# Mutations in an antibody Fv directed at a Chlorobaculum protein

The target is a polymerase nucleotidyl transferase domain-containing protein from Chlorobaculum.

Target sequence, possibly a single domain: MNIEDHLDKLNEACKRFNIRRLYLVGSFASGKNTEKSDVDFLVSFNDLSTDGIADRYFGFLDFLKEELHEDVDLIEESAIKNPFFRNSINRNRKLIYG

Starting Fv, numbered sequentially along each chain: VH: DVQLVESGGGLVQPGGSLRLSCTVSGISISDELMTWVRQAPGKGLEYIGYIVGSGRTGYADSVKGRFTISKDTSKNTVYLQMNSLRAEDTAVYYCARYELPNRPFDLWGQGTLVTVSS VL: DIQMTQSPSTLSASVGDRVTITCQSSQNIFGSNALSWYQQKPGKAPKLLIYWAIVLQSGVPSRFSGSGSGTEFTLTISSLQPDDFATYYCAGGRFSALWTFGQGTKLEIK

Predicted complex (target, then binder):
């Protein structure tokens, strides 16, 4: 899977799901991915208190899995309170939308 | 006070069907992520699946194709329709809420027992 | 497919002891926010103790703590109380709310 082939649809979906920012993270962002690698994303939403946050999160996750035909891990940015995880995720992130 | 109450458990034969209900009070389920989790006697917890506000669902492989989660927001109730039941489906069935973005299973019901036996 | 493996399966301890329970995932739980810990007493529903690997749920005593990231996570009880004898589960996942629980650790009075 090559993320550049999907950018137009990714950007369209980010608008549809009212996403503030989307980053590619993990091995796909660093270029160290293998056939067994998950595609990892970091997402933030424009308004976490409205519009059925569960629907937006899982709807976007379903879109990603269908579009990319890969195992996807979708991490919501406001939930990053673990400093070890925060440092890891910030190291090699690639902006996709926002 | 928020309460989740499961009902509809009982004895059923292999190959049979049963519908469980989870009635919620104290909060609206309209925008909540609601889940089902089961526990076979003397065993650990097994995740079954979820339903979100739009009606989207997802299922563990062990039940996919046999179980269906639905809801009726006017009754503030989540359902688990179980078809083609097998002996290994014998368990206490819990409903639980996943509080997004990241507090999984922060509210649980007390469970309802389903026994699948000849 | 994530597998969660807890150790030990059974732990005997006395009131006042410091105990540690380990949970390992078969894949990196990149978010750490997908790792949580639960306490269950016989005949009762599980109770959330810790979410995001390290954050205490409201109303949980401060003697409970969580740590870890990646593939290895730990629940620690700093000074065991009589109310803490129970079974403990970790839970983790990476997709579509398809969570996996560890097999459980039974904490028994010595």
């Amino acid at each position: 899977m090559n993320i550049e082939d999907h950018l137009d649809k990714l950007n369209e979906a980010c608008k549809r799901f009212n996403i503030r920012r989307l980053y590619l993270v993990g091995s796909f962002a660093s270029g160290k991915n293998t056939e067994k690698s998950d595609v990892d994303f970091l997402v933030s939403f424009n308004d976490l208190s409205t519009d059925g946050i569960a629907d937006r999160y899982f709807g976007f996750l379903d879109f990603l899995k269908e579009e990319l035909h890969e195992d996807v891990d979708l991490i919501e940015e406001s939930a990053i309170k673990n400093p070890f995880f925060r440092n890891s995720i910030n190291r090699n992130r690639k902006l996709i939308y926002g | 006070d928020v309460q989740l109450v499961e009902s509809g458990g009982g004895l059923v034969q292999p190959g049979g069907s049963l519908r469980l209900s989870c009635t919620v009070s104290g909060i609206s389920i309209s925008d909540e992520l609601m889940t089902w989790v089961r526990q076979a006697p003397g065993k650990g917890l097994e995740y079954i699946g979820y339903i979100v506000g739009s009606g989207r669902t997802g299922y563990a492989d062990s039940v996919k194709g046999r179980f269906t989660i639905s809801k009726d927001t006017s009754k503030n109730t989540v359902y688990l329709q179980m078809n083609s039941l097998r002996a290994e489906d014998t368990a206490v069935y819990y409903c639980a809420r996943y509080e997004l973005p990241n507090r999984p299973f922060d509210l649980w019901g007390q469970g309802t027992l389903v026994t699948v036996s000849s | 497919d994530i597998q969660m493996t807890q150790s030990p399966s059974t732990l005997s301890a006395s009131v006042g002891d410091r105990v540690t329970i380990t949970c390992q995932s078969s894949q990196n739980i990149f978010g750490s926010n997908a790792l949580s810990w639960y306490q269950q007493k016989p005949g009762k529903a599980p109770k959330l103790l810790i979410y995001w690997a390290i954050v205490l749920q409201s109303g949980v005593p401060s003697r409970f703590s969580g740590s870890g990231s990646g593939t290895e996570f730990t629940l620690t009880i700093s000074s065991l109380q009589p109310d803490d004898f129970a079974t403990y589960y970790c839970a983790g996942g990476r997709f579509s709310a398809l969570w996996t629980f560890g097999q459980g650790t039974k904490l028994e009075i010595k």

All structures and outcomes here come from computed predictions of the interface, not from measurements.

## 1. Heavy-chain R56F + P101E

The heavy-chain R56F + P101E mutant is flagged as down in predicted affinity. It trades a positive charge in CDR-H2 for an aromatic ring, and a CDR-H3 proline for an acid. Neither the starting Fv nor the mutant can be placed reliably on the target, so contacts offer no explanation. The starting Fv remains the working design.

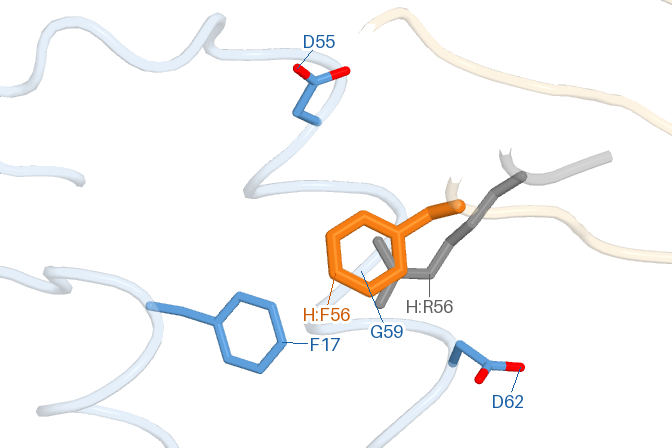
Heavy-chain R56F with target F17, D55, G59 and D62, showing the old side chain in gray, the new one in orange and target residues in blue. Dashes in these pictures mark polar contacts in a single prediction; the text counts only contacts that most of the models share.

## 2. Heavy-chain R56T + light-chain S96V

With heavy-chain R56T + light-chain S96V, predicted affinity for the target worsens. The mutations put β-branched side chains into CDR-H2 and CDR-L3. The binding mode is still uncertain and the loss cannot be assigned to either change. Both are dropped.

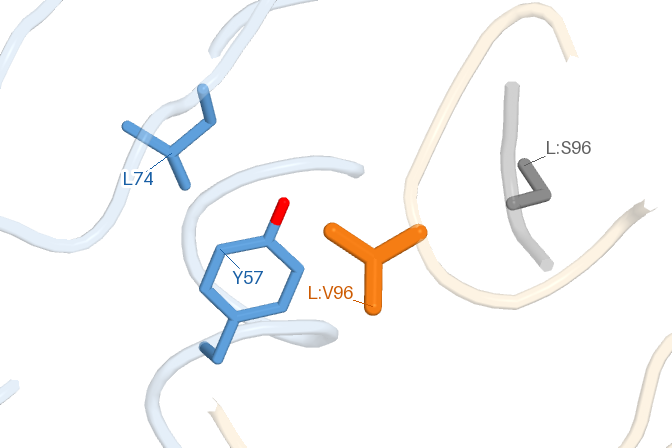
Light-chain S96V with target Y57 and L74, with the old binder superposed on the new pose.

## 3. Heavy-chain V52H + light-chain S96A

Where heavy-chain V52H + light-chain S96A is introduced, modelled affinity slips. A polar ring replaces a small hydrophobic group in CDR-H2, and CDR-L3 loses a hydroxyl. There is again no dependable structure to interpret, and the working design is unchanged.

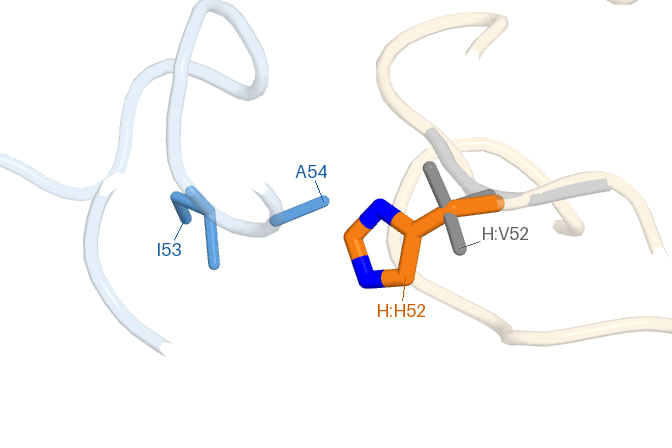
Heavy-chain V52H with target I53 and A54, with the old binder superposed on the new pose.

## 4. Light-chain W52S

For light-chain W52S, the model expects binding to hold. With the bulky indole gone from CDR-L2, the serine rests against target K81, whereas the working design has no settled position. This contact brings no clear advantage, and the mutation is not kept.

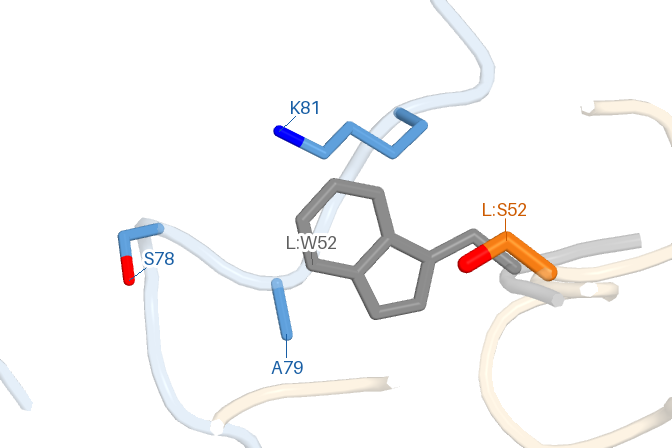
Light-chain W52S with target S78, A79 and K81.

## 5. Heavy-chain S54V

The heavy-chain S54V variant gains greatly in predicted affinity. The previously uncertain complex now has a defined pose, in which this CDR-H2 valine lies against D55 on a target helix and hydrogen-bonds to it through the binder's backbone.

Valine may favor a loop shape that presents the backbone to the aspartate. That bond needs no particular side chain, however, and the local contacts do not account for the size of the gain. The mutant becomes the working design.

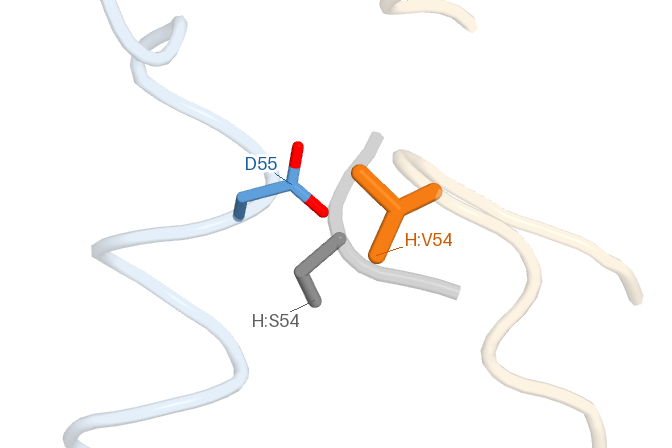
Heavy-chain S54V with target D55.

## 6. Light-chain W52Q

The light-chain W52Q mutant is flagged as up in predicted affinity. The tryptophan lies across target I80, K81, N82 and F85, with its backbone hydrogen-bonded to N82. Glutamine keeps that bond and the K81 contact, and adds hydrogen bonds to the backbone of target A79, K81 and N82. Light-chain N33 also comes to rest on target F85.

The exposed peptide groups of this target loop probably suit an amide, which both donates and accepts hydrogen bonds. Serine, tried in an earlier background, may be too short to do the same. The glutamine is carried forward.

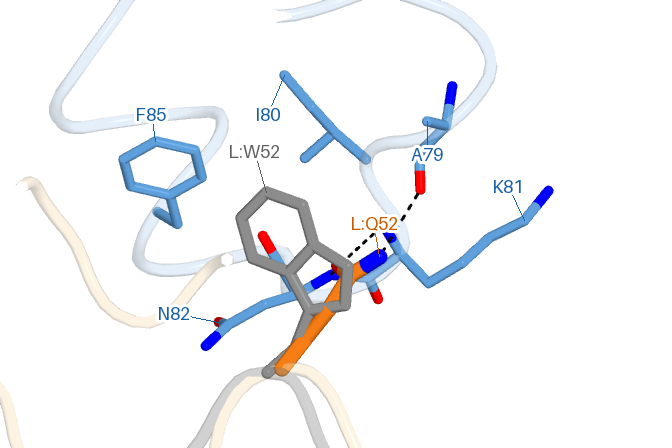
Light-chain W52Q with target A79, I80, K81, N82 and F85.

## 7. Heavy-chain N102V + light-chain F95I

With heavy-chain N102V + light-chain F95I, predicted affinity is maintained. In CDR-H3, valine retains the asparagine's contact with target A79 and also reaches K81. In CDR-L3, isoleucine retains the phenylalanine's contact with target Y57 but loses F58, and light-chain S96 loses a hydrogen bond to the target V72 backbone. Gains and losses may cancel, and neither mutation is kept.

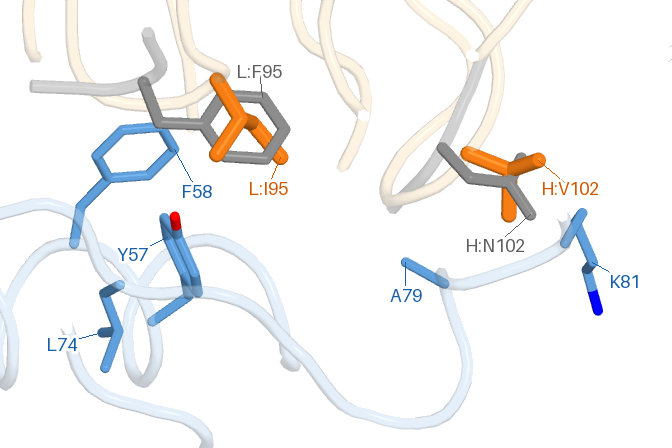
Light-chain F95I + heavy-chain N102V with target Y57, F58, L74, A79 and K81.

## 8. Heavy-chain D31Y + light-chain G31Y

Where heavy-chain D31Y + light-chain G31Y is made, computed affinity declines. The CDR-H1 tyrosine removes a negative charge near target D55 and contacts D51, but gives up a hydrogen bond to the target I53 backbone. In CDR-L1, glycine only grazes target F85, whereas tyrosine meets G26, D40 and I89.

Neighboring light-chain F30 meanwhile loses its contacts with target V25, G26 and D40. The new ring may be displacing one that is already well seated, although either mutation could be responsible for the decline. Both are discarded.

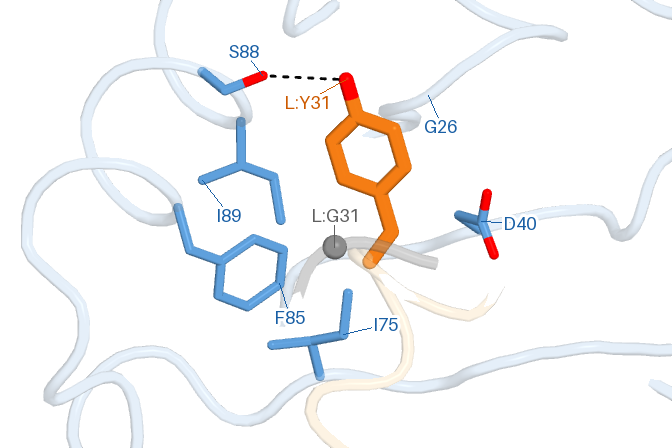
Light-chain G31Y with target G26, D40, I75, F85, S88 and I89.

## 9. Heavy-chain P101F + light-chain F95S

For heavy-chain P101F + light-chain F95S, the model expects binding to rise. The CDR-H3 proline contacts target A79, while phenylalanine reaches a largely hydrophobic patch of L48, I53, Y57 and E76. In CDR-L3, serine gives up aromatic packing against target Y57 and F58. It instead hydrogen-bonds to target Y57, D73 and the L74 backbone, bonds to D73 through its own backbone, and sits against L61 and D73.

Heavy-chain L100 and light-chain A97 now cover target F58. Contacts are lost between heavy-chain N102 and target A79, light-chain F30 and target G26, and light-chain N33 and target F85. The pair appears to match a ring to a nonpolar patch and a hydroxyl to a polar site, but neither effect is isolated. Both mutations enter the working design.

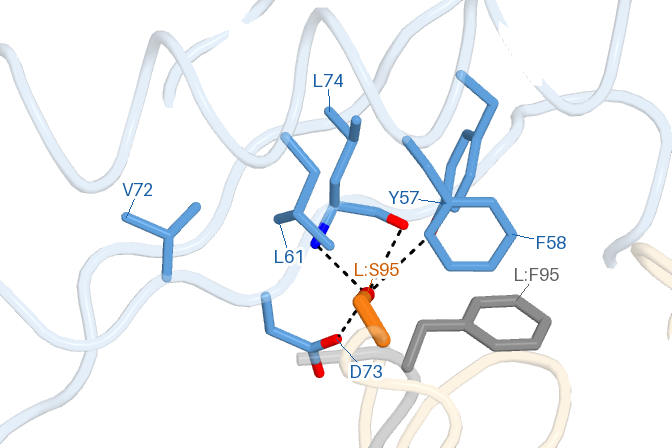
Light-chain F95S with target Y57, F58, L61, V72, D73 and L74.

## 10. Light-chain S96G

The light-chain S96G variant keeps its predicted affinity. Serine makes only glancing contact with target L61 and K65, and glycine is similarly peripheral to F58 and L61. The side chain seems to contribute little here, and the working design retains serine.

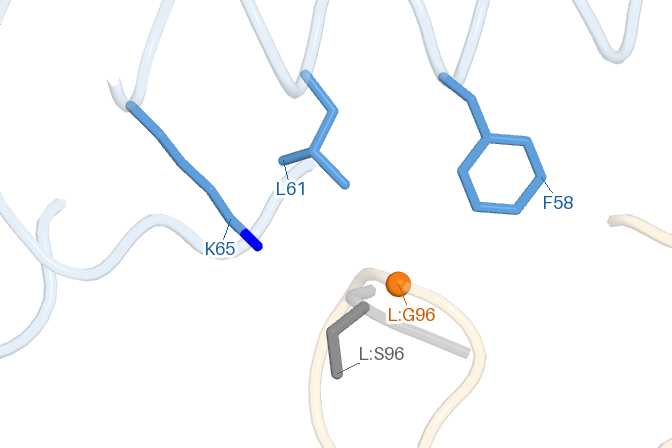
Light-chain S96G with target F58, L61 and K65.

## 11. Heavy-chain V52L + light-chain I54V

The heavy-chain V52L + light-chain I54V mutant is flagged as down in predicted affinity. The longer CDR-H2 leucine keeps target F58 and adds A54, while the shorter CDR-L2 valine keeps target N82 but loses F84. Heavy-chain V54 no longer lies against target D55, and heavy-chain F101 exchanges target L48 for A79.

The lost packing may outweigh both the new contacts and the separation of heavy-chain D31 from the like charge of target D55. Neither mutation is retained.

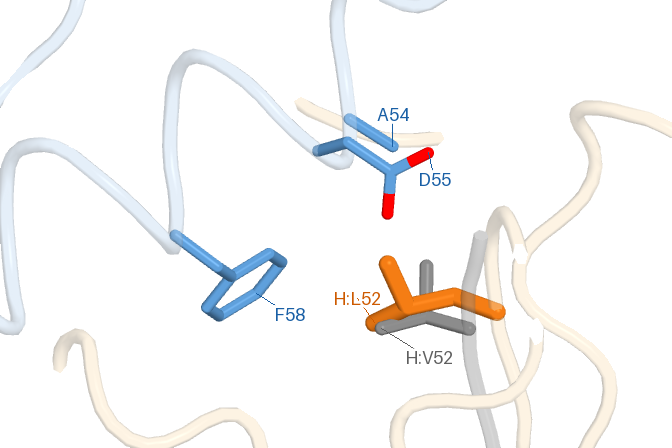
Heavy-chain V52L with target A54, D55 and F58.

## 12. Heavy-chain D31H + light-chain R94K

With heavy-chain D31H + light-chain R94K, modelled affinity is maintained. The aspartate touches target G52 and hydrogen-bonds to its backbone, but lies near acidic D55. Histidine instead contacts and hydrogen-bonds to target D51. In CDR-L3, arginine forms salt bridges with target D38, D40 and D73, of which lysine keeps only D38.

Relief of repulsion may offset the lost bridges, or those bridges may be worth little. The working design is unchanged.

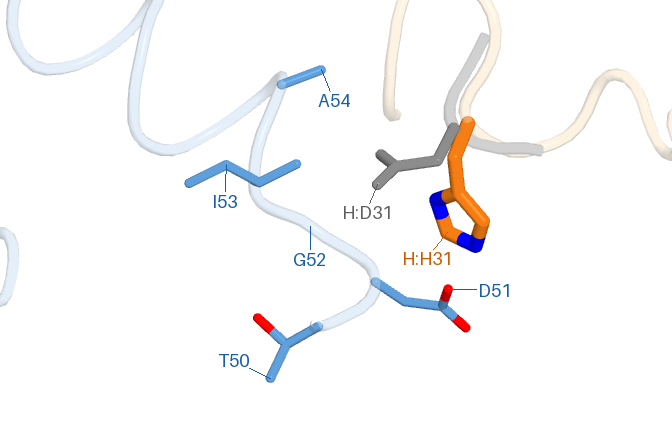
Heavy-chain D31H with target T50, D51, G52, I53 and A54.

## 13. Heavy-chain V54G + light-chain S95W

Where heavy-chain V54G + light-chain S95W is introduced, predicted affinity drops. Glycine preserves the backbone hydrogen bond to target D55 but loses the valine's packing. Tryptophan rests on target Y57 and A79, forfeiting the serine's hydrogen bonds to Y57, D73 and L74.

Heavy-chain D31 is no longer close to target D55, but this evidently does not compensate. Loss of the polar network is a plausible cause, though the glycine may also contribute. Both mutations are dropped.

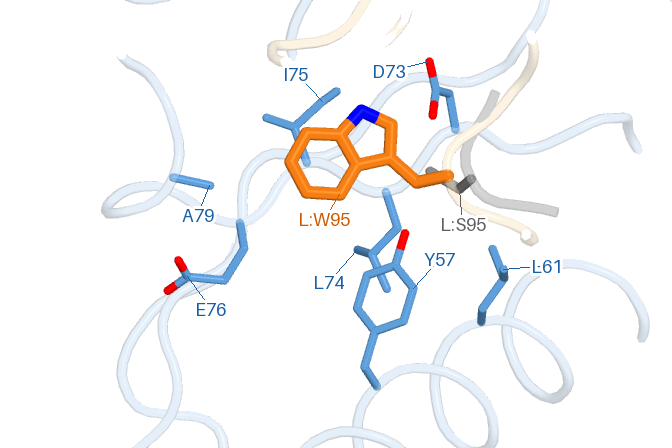
Light-chain S95W with target Y57, L61, D73, L74 and A79, among others.

## 14. Heavy-chain D31K

For heavy-chain D31K, binding is expected to hold. Lysine removes the like-charge pairing with target D55, and replaces the G52 contacts with packing against D51 and a hydrogen bond to the S49 backbone. It forms no salt bridge despite the nearby acids. Charge at this position appears to matter little, and the aspartate stays.

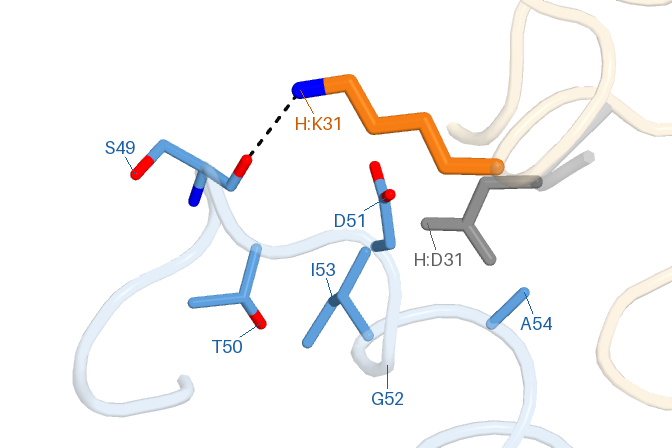
Heavy-chain D31K with target residues S49 through A54.

## 15. Heavy-chain P104K + light-chain S96G

The heavy-chain P104K + light-chain S96G variant gains predicted affinity. Neither proline nor lysine at this CDR-H3 position makes a persistent target contact. The light-chain glycine only brushes target L61 and K65, as the serine does, along with F58. The main changes lie elsewhere: heavy-chain L100 packs against target Y57, heavy-chain R103 hydrogen-bonds to the same tyrosine, and heavy-chain D31 meets target D51.

Because light-chain S96G alone is neutral in the same background, the gain points to heavy-chain P104K, by itself or together with the glycine. Removing the proline may let CDR-H3 settle around target Y57. Both mutations are carried forward.

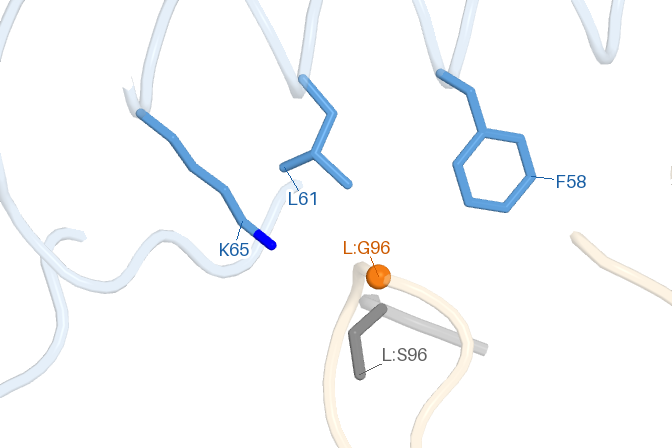
Light-chain S96G with target F58, L61 and K65.

## 16. Light-chain F30W

The light-chain F30W mutant is flagged as flat in predicted affinity. The CDR-L1 phenylalanine lies among target V25, G26, D40, I75, F85 and I89. Tryptophan keeps all but G26 and hydrogen-bonds to D40, while light-chain R94 gains a salt bridge with target D71. This mostly hydrophobic site seems to accept either ring, with no clear benefit from the added polar contacts. Phenylalanine is retained.

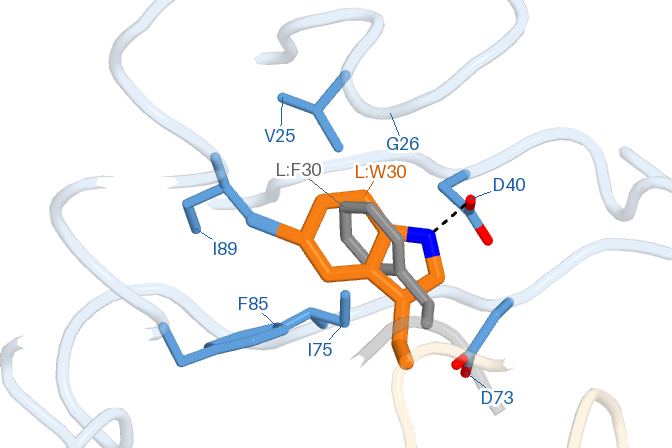
Light-chain F30W with target V25, G26, D40, D73, I75, F85 and I89.

## 17. Heavy-chain V54S

With the reversion heavy-chain V54S, computed affinity is maintained. Serine keeps the backbone hydrogen bond to target D55 and replaces the valine's packing with a side-chain hydrogen bond. Heavy-chain D31 shifts from target D51 toward G52.

The large benefit of valine in mutant 5 therefore depends on the background, perhaps because the later mutations now stabilize the pose without it. Valine remains in the working design.

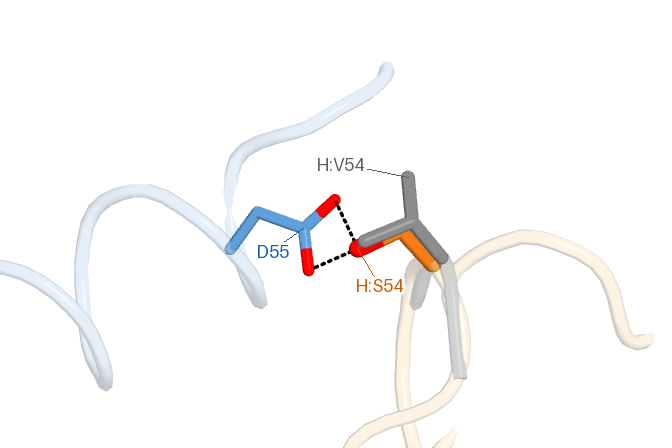
Heavy-chain V54S with target D55.

## 18. Heavy-chain R56M + L100Y

Where heavy-chain R56M + L100Y is made, predicted affinity is preserved. Methionine keeps the arginine's contact with target F58 but loses its salt bridge to D62. Tyrosine covers target A54, Y57 and F58 as leucine does, and adds a hydrogen bond to the A54 backbone.

Heavy-chain D31 moves away from target D55, contacts G52 and I53, and hydrogen-bonds to the I53 backbone. These gains may balance the lost salt bridge. Neither mutation is adopted.

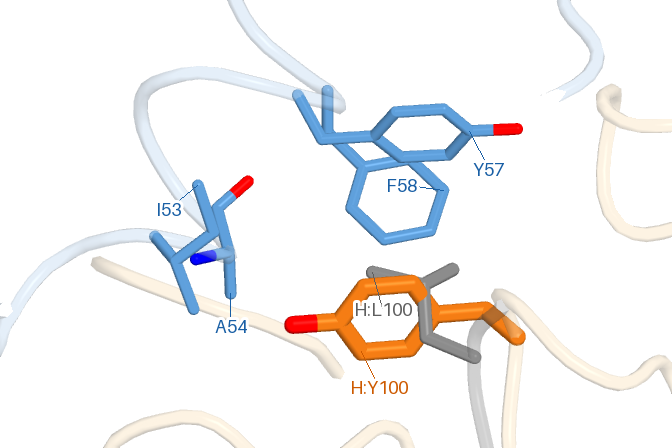
Heavy-chain L100Y with target I53, A54, Y57 and F58.

## Final design

The best design is mutant 15, which carries heavy-chain S54V + P101F + P104K and light-chain W52Q + F95S + S96G. It is predicted to bind far better than the starting Fv, and its interface is modelled with confidence.

Final sequence: VH: DVQLVESGGGLVQPGGSLRLSCTVSGISISDELMTWVRQAPGKGLEYIGYIVGVGRTGYADSVKGRFTISKDTSKNTVYLQMNSLRAEDTAVYYCARYELFNRKFDLWGQGTLVTVSS VL: DIQMTQSPSTLSASVGDRVTITCQSSQNIFGSNALSWYQQKPGKAPKLLIYQAIVLQSGVPSRFSGSGSGTEFTLTISSLQPDDFATYYCAGGRSGALWTFGQGTKLEIK

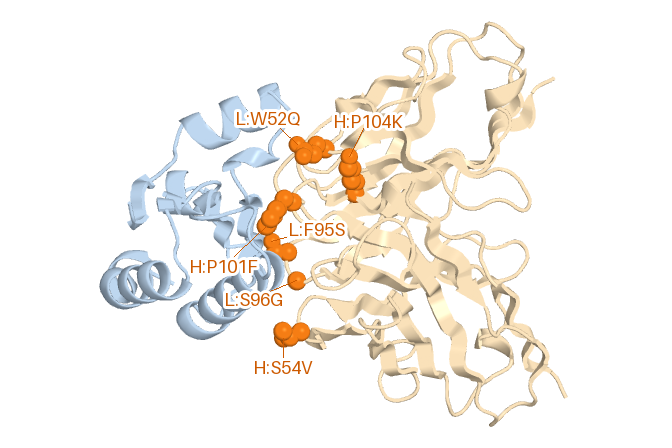
The final complex, with the target in pale blue, the binder in pale orange and side chains that differ from the start as orange spheres.

## What the target asks of a binder

The predictions favor hydrophobic cover for the target helix bearing Y57 and F58. Heavy-chain L33, V52, R56 and L100 gather around target F58, and heavy-chain F101 extends the packing to target L48 and I53. On a separate patch, they favor an aromatic ring at light-chain position 30 against target V25, I75, F85 and I89, with light-chain I54 covering target F84.

Where the target exposes backbone or acidic groups, the favored designs supply polar partners. These include an amide at light-chain position 52 for the target A79–N82 backbone, and a small hydroxyl at light-chain position 95, which joins heavy-chain R103 at target Y57, D73 and L74. Heavy-chain R56 and light-chain R94 pair with target D62 and D38, although extra salt bridges do not reliably improve predicted binding. Heavy-chain position 54 offers its backbone to target D55 and accepts valine or serine once the interface is established. Lysine is favored over proline at heavy-chain position 104, at least alongside light-chain G96, probably through loop shape.

The predictions argue against bulk at light-chain positions 31 and 95, and against enlarging heavy-chain V52 while shortening light-chain I54. Each caution rests on paired mutations, but in each case the new contacts come at the expense of existing packing or hydrogen bonds.